The target was a SUKH-4 family immunity protein from Streptomyces, possibly a single domain of it.

Target sequence: MREGAVYALADGEEEINYSPIHRDVESLVYALTKFGALLQELQRDRRGVGERVDALRGEITEFDPLPFADEESPWNPVFEEVVDGIW

Starting minibinder sequence: QSLFEKYLKRLAKNFKFKFPKKKPEPKPKVKEYSHNDITITAYIEDDEDEDEDEKIYYVTLEFDFDGDTYYMNLAVIQ

Predicted structure:
């Protein structure tokens, strides 16, 4: 089944023209899984967090170019928070 | 608070996901990835009101994370 692109919906708006954040649901599930695995690793070892985040960004981008194509992507603040140790 | 709770709350905030309170209907699956003890599964909410002008489908994400299960909803625009 081909599914439409995944969007982050603004509060109270369902037809706002967003940039898509994932090409399909599979890409979203892939990214979420890899991110969760990274967070588990970081609970045990935070060495090189910046490099690990960069590597994960690359893996996600290789799978799907959309999540980091737009500077407004909700993934950007999430990754910054990981590097800053908030996660 | 566990890592899972922080993860899910921050995701919901950044991606506008919702935490459902209603029991989801049984659904055909979908997409699933696993890594170690993390499994994330997407279920497509098949809305028979797929009306003509604009198709917004809802997807339920199931997070199985270290033996605990959580759900969130998101919208997909086709």

All structures and outcomes described here came from computational prediction, and none was measured in an experiment.

The first design introduced D37L into the starting binder and was predicted to diminish binding. D37, in a binder loop, had made a hydrogen bond to the target's Q40. A leucine side chain cannot form that bond, which may account for the loss, although the mutant could not be placed reliably on the target. The starting sequence remained the current lead.

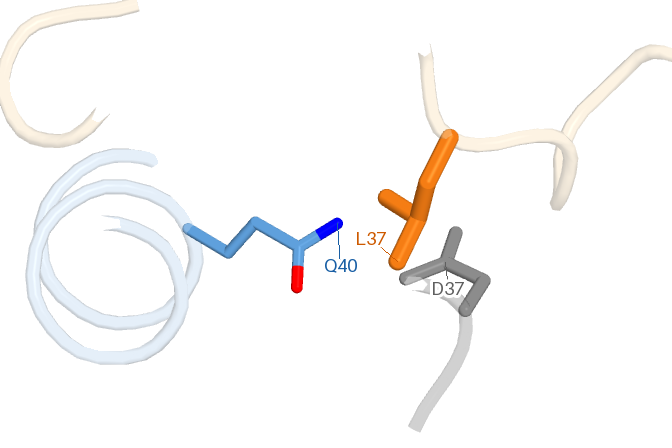
D37L near the target's Q40, with the variant laid onto the earlier design's pose, the old side chain in gray, the new one in orange and target residues in blue. Throughout, dashed lines are the polar contacts of just the one model drawn; only those that persist from model to model count as bonds in the text.

With F15V, A75V and I77T together, predicted binding was reduced. On the binder's helix, F15 had rested against the target's I21, P74 and W75. On its fourth strand, A75 had touched target L9, while I77 had formed a backbone hydrogen bond with target A5 and leaned on target Y7. Smaller or more polar side chains at 15 and 77 plausibly gave up hydrophobic contact, but the modelled complex was too uncertain to single out a cause. All three were dropped.

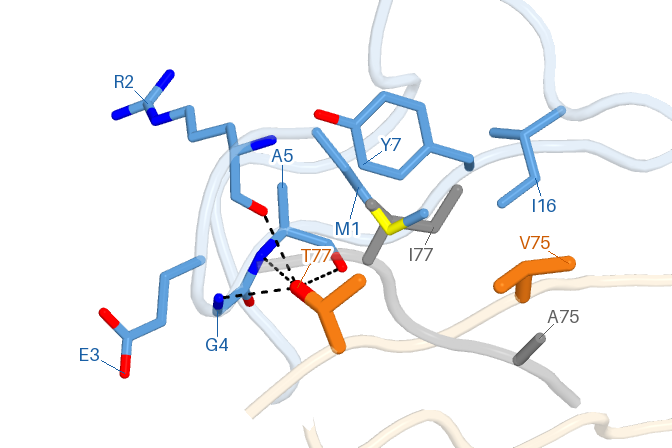
I77T and A75V, with target residues including G4, A5, Y7 and I16.

Y33F left predicted binding essentially unchanged. Y33, on the binder's first strand, had lain along the target helix bearing E26, V29, Y30 and T33, and had hydrogen-bonded to E26. Phenylalanine lost that bond but kept the other contacts and also reached the target's F63, so the hydroxyl appeared dispensable. The current lead kept tyrosine.

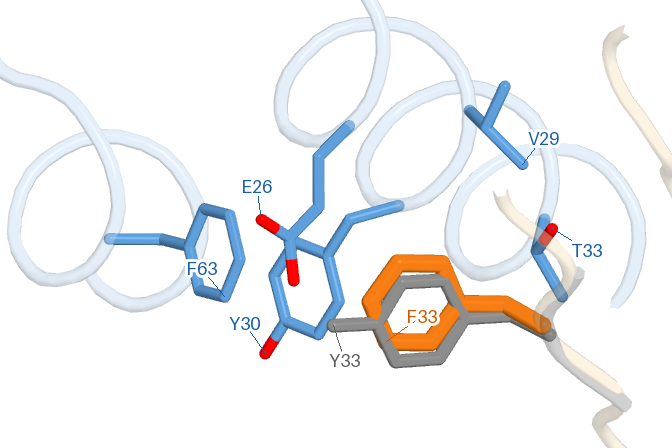
Y33F among the target's E26, V29, Y30, T33 and F63.

Combining F15H, D37S and A75W was predicted to impair binding. The mutations put a more polar ring in the binder's hydrophobic contact with target I21, P74 and W75, shortened the side chain that had bonded to target Q40, and added considerable bulk beside target L9. Any of these could have been responsible, and no dependable binding arrangement emerged to distinguish them. None was retained.

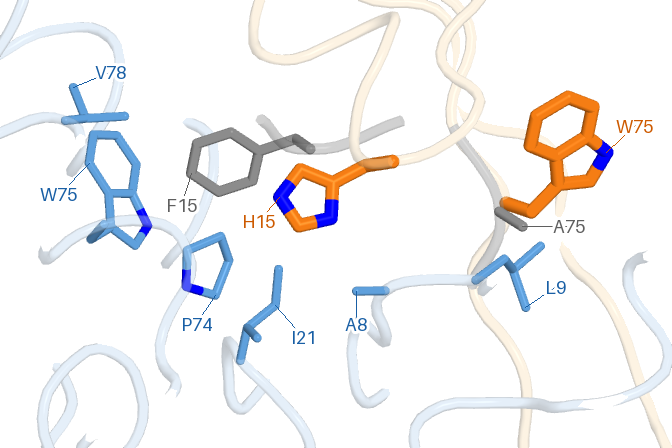
F15H and A75W, with the target's A8, L9, I21, P74, W75 and V78.

The pair K16G and Y33R was predicted to be harmless, though no improvement. K16, in the loop after the binder's helix, had touched the target's L9. With glycine there, the backbones of binder residues 15 and 16 both hydrogen-bonded to L9. R33 replaced the tyrosine's hydrogen bond to target E26 with a salt bridge and still lay against V29, Y30 and T33, presumably through its long aliphatic stem. Elsewhere, binder I77 gained contact with target I16 and binder I38 lost target A37. The current lead stayed as it was.

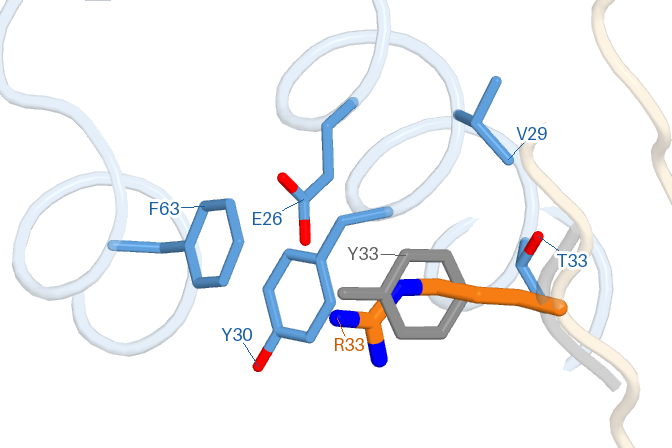
Y33R beside the target's E26, V29, Y30, T33 and F63.

L11F with F15L gave a predicted loss. These two residues of the binder's helix had covered hydrophobic target surface, L11 at L32 and F15 at I21, P74 and W75. Exchanging the aromatic and aliphatic side chains preserved their oily character, which suggested that shape mattered too. The mutant's position on the target was uncertain, however, and the pair was discarded.

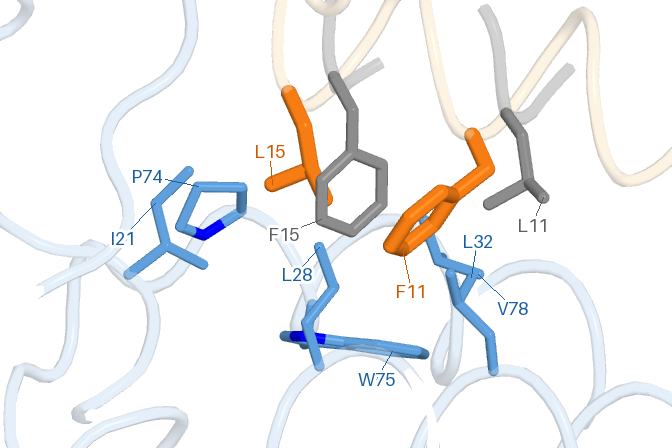
F15L and L11F, with the target's I21, L28, L32, P74, W75 and V78.

For Y7F, predicted binding was about the same. The binder's helical Y7 had hydrogen-bonded to the backbone of target L32 and nestled against F35, G36, L39 and W87. Phenylalanine gave up the bond and the G36 contact but held the rest, while binder I77 picked up target I16. This hydroxyl also seemed to contribute little, and the mutation was not adopted.

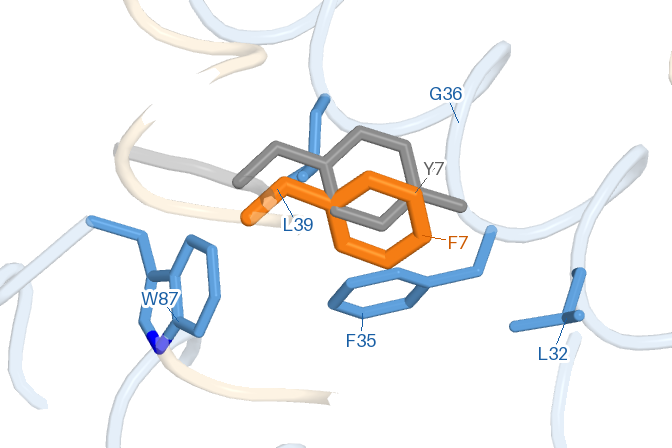
Y7F among the target's L32, F35, G36, L39 and W87.

A design carrying K6F, Y58E and V59R was predicted to be harmful. The binder's helical K6 had only grazed target W87. On the third strand, Y58 had made no lasting target contact, whereas V59 had sat against target V25. Placing a long, charged arginine at that nonpolar contact was a plausible cause, but the other two mutations could have contributed, and the model offered no trustworthy complex to inspect. The starting sequence was still the current lead.

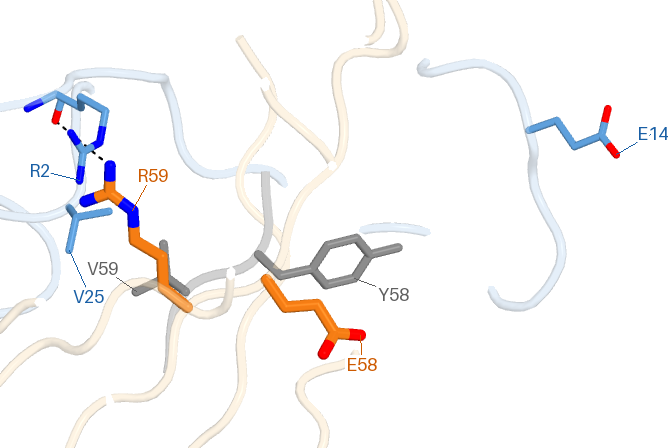
V59R and Y58E, with the target's R2, E14 and V25.

A75K was predicted to boost binding. At this position on the binder's fourth strand, lysine touched the target's L9 just as alanine had, and the neighboring binder L74 lost its contact with target L28. A positive charge might suit this generally acidic target, but no new salt bridge appeared and the contacts did not explain the gain. This design became the current lead.

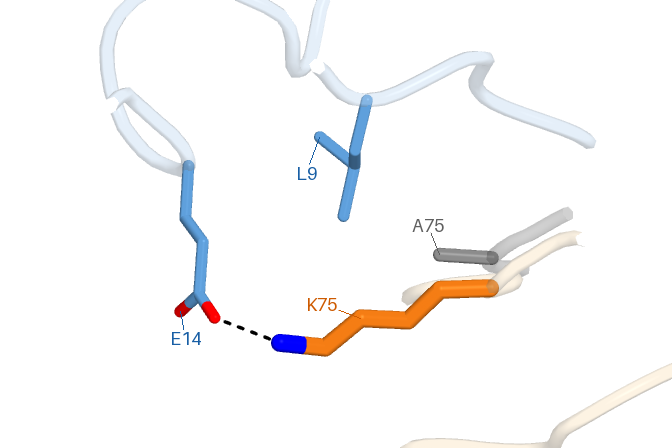
A75K near the target's L9 and E14.

Applying F15L and K75N to the current lead reduced predicted binding. The binder's F15, which in that model touched target P74, W75 and V78, gave way to a leucine that reached I21 and P74. Binder L11 took up the contacts with W75 and V78, and N75 still touched target L9. Binder L74 also regained target L28, while binder Y33 lost a contact with target F63. The loss could have come from removing the aromatic ring, the recently added lysine, or both. Neither mutation was kept.

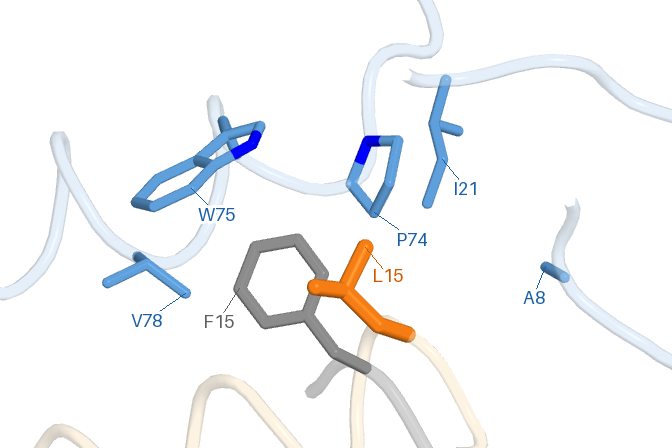
F15L with the target's A8, I21, P74, W75 and V78.

F63D produced a large predicted loss. The binder's F63, on the third strand, had only brushed the target's L32 in the current lead, so the lost contact alone seemed too small to explain it. Aspartate may have brought an unsatisfied charge into hydrophobic surroundings or disturbed the binder's own fold. No credible complex was obtained, and phenylalanine stayed.

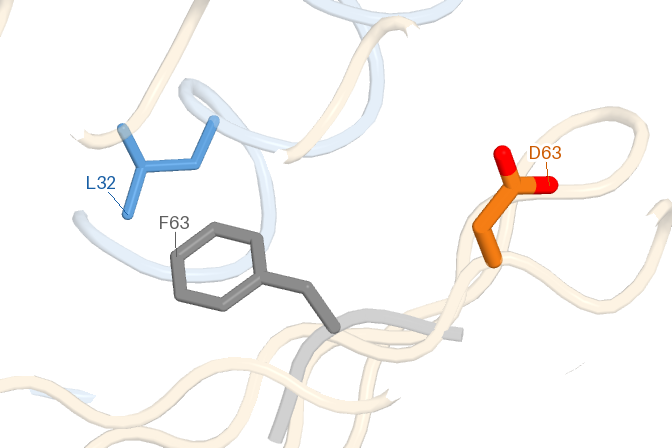
F63D near the target's L32, with the variant laid onto the earlier design's pose.

With H35Q, predicted binding was improved. Histidine, on the binder's first strand, had rested on the target's A37. Glutamine preserved that contact and added a hydrogen bond to target K34, probably because its flexible amide could reach the lysine. The mutation was carried into the current lead.

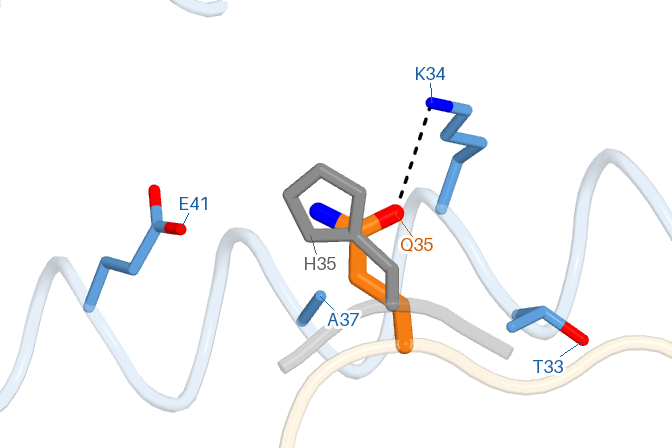
H35Q beside the target's T33, K34, A37 and E41.

Y7R and V30I together were predicted to improve binding. Arginine gave up the tyrosine's bond to the target's L32 backbone and its contacts with F35 and G36, but remained against L39 and W87 and hydrogen-bonded to Q43. That suited a side chain with a nonpolar stem and a polar tip. On the binder's first strand, V30 had lacked a consistent target contact, and I30 only skimmed target M1 and V25.

Other contacts shifted too. Binder L11 reached target W87, binder K18 formed a salt bridge with target D11, and binder N36 moved its hydrogen bond from target Q40 to the backbone of A37. Binder R10 lost its salt bridge to target E81, and binder F15 lost target V78. The gain could not be assigned to either mutation alone, and both entered the current lead.

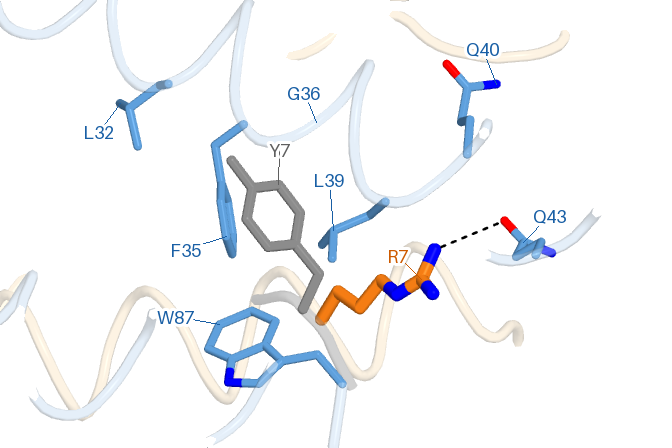
Y7R among the target's L32, F35, G36, L39, Q40, Q43 and W87.

Q35E made no appreciable difference to predicted binding. The binder's glutamate kept the contact with target A37 and turned the hydrogen bond with target K34 into a salt bridge, but it also sat close to the target's negatively charged E41. Attraction and repulsion may have cancelled. The current lead retained glutamine.

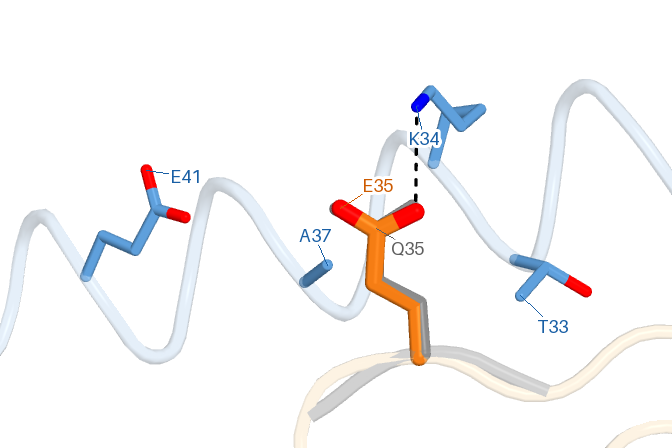
Q35E beside the target's T33, K34, A37 and E41.

The combination of N14H, K31V and Q78N brought a predicted gain. On the binder's helix, N14 had touched only target V78, whereas histidine also met P77 and hydrogen-bonded to E81. On the first strand, V31 surrendered the lysine's salt bridge to target E26 but still touched that residue and added V29. At the binder's C-terminus, Q78 had contacted target R2 and bonded to the E3 backbone, while the shorter asparagine made only glancing contact with E3 and G4.

Binder R10 also recovered its salt bridge to target E81, and binder Y57 bonded to the backbone of target E3. The added contacts may have outweighed those lost, though no mutation was tested separately. All three were carried forward.

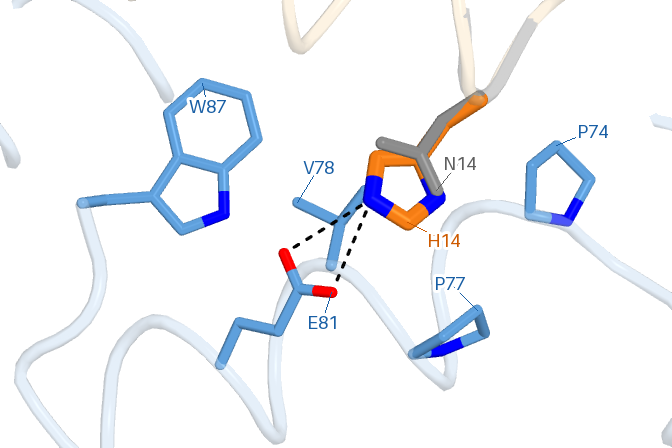
N14H with the target's P74, P77, V78, E81 and W87.

K16G on its own was predicted to be neutral. The binder's loop lysine had lain across the target's A8, L9 and A10, while glycine stayed only marginally in touch with L9. As in the earlier pairing with Y33R, this side chain seemed to add little despite its contacts. The current lead was unchanged.

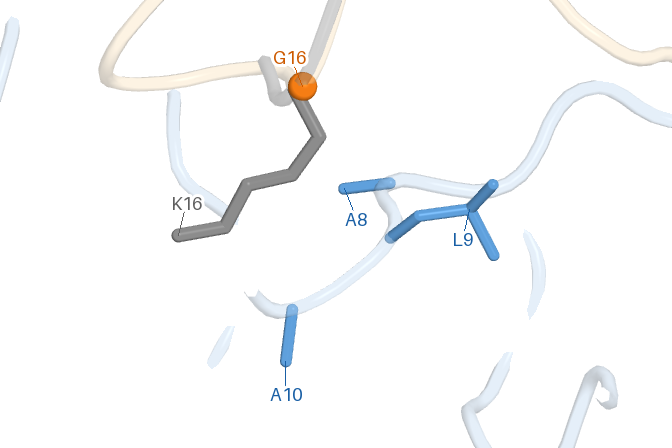
K16G next to the target's A8, L9 and A10.

Predicted binding was unchanged by E54Y. This binder loop glutamate had been near the target's like-charged E15 in the starting model, but had no persistent target contact in the current lead. Tyrosine came only lightly against target E14 and E15, so there was apparently little repulsion to relieve and little contact to gain. It was not taken up.

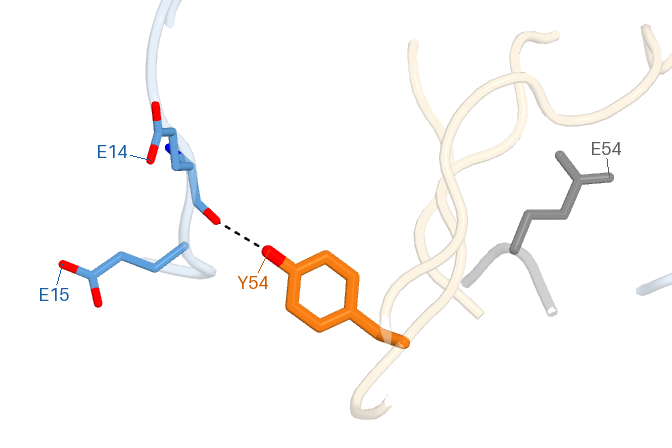
E54Y near the target's E14 and E15, with the old binder laid onto the new pose.

K55R was predicted to be helpful. The lysine, in the same binder loop, had not engaged the target consistently, whereas arginine formed a salt bridge with the target's E15. Since the charge was the same, the likely advantage was the reach and hydrogen-bonding geometry of the guanidinium group. This design became the current lead.

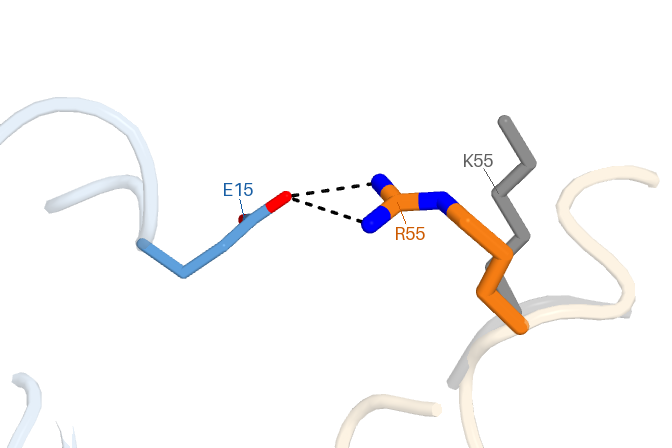
K55R beside the target's E15.

That design was the best overall, carrying Y7R, N14H, V30I, K31V, H35Q, K55R, A75K and Q78N. Its interface was modelled with confidence, and its predicted binding was far better than that of the starting binder.

Final sequence: QSLFEKRLKRLAKHFKFKFPKKKPEPKPKIVEYSQNDITITAYIEDDEDEDEDERIYYVTLEFDFDGDTYYMNLKVIN

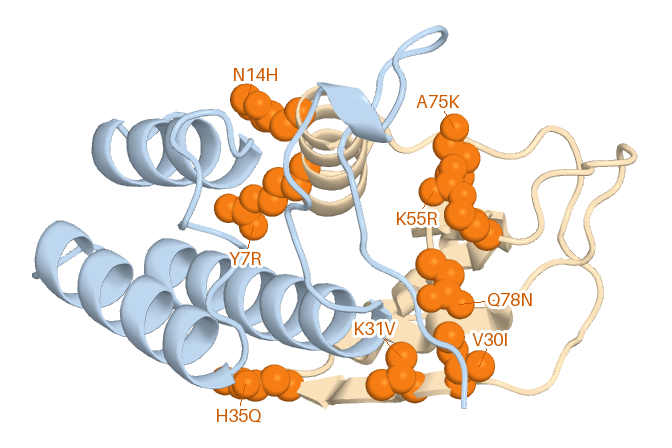
The whole final complex, with the target in pale blue, the binder in pale orange and the side chains that differ from the start as orange spheres.

The predictions favored a binder with a hydrophobic center to its interface. Binder L11, I40 and F63 gathered at target L32, binder F15 covered target I21, P74 and W75, and binder V59 met target V25, while binder I77 paired with the backbone of target A5. Every design that replaced F15 had reduced predicted binding, although each carried other mutations. Binder position 33 tolerated tyrosine, phenylalanine or, alongside K16G, arginine, all large enough to lie along the target's helix.

Around that center, the predictions favored polar side chains able to reach a partner. The best-isolated examples were binder Q35 at target K34 and binder R55 at target E15. Lysine was also preferred to alanine at binder position 75, for reasons the contacts left unclear. Binder R7 near target Q40 and Q43, and binder H14 joining R10 at target E81, were supported only as parts of combinations.

The predictions argued most strongly against aspartate at binder position 63, and also against leucine in place of the binder's polar D37. Less certainly, they disfavored shrinking F15 or putting a charge at V59. Little was expected from an acidic residue at binder position 35, where target E41 lay close to K34, or from the substitutions tried at binder positions 16 and 54.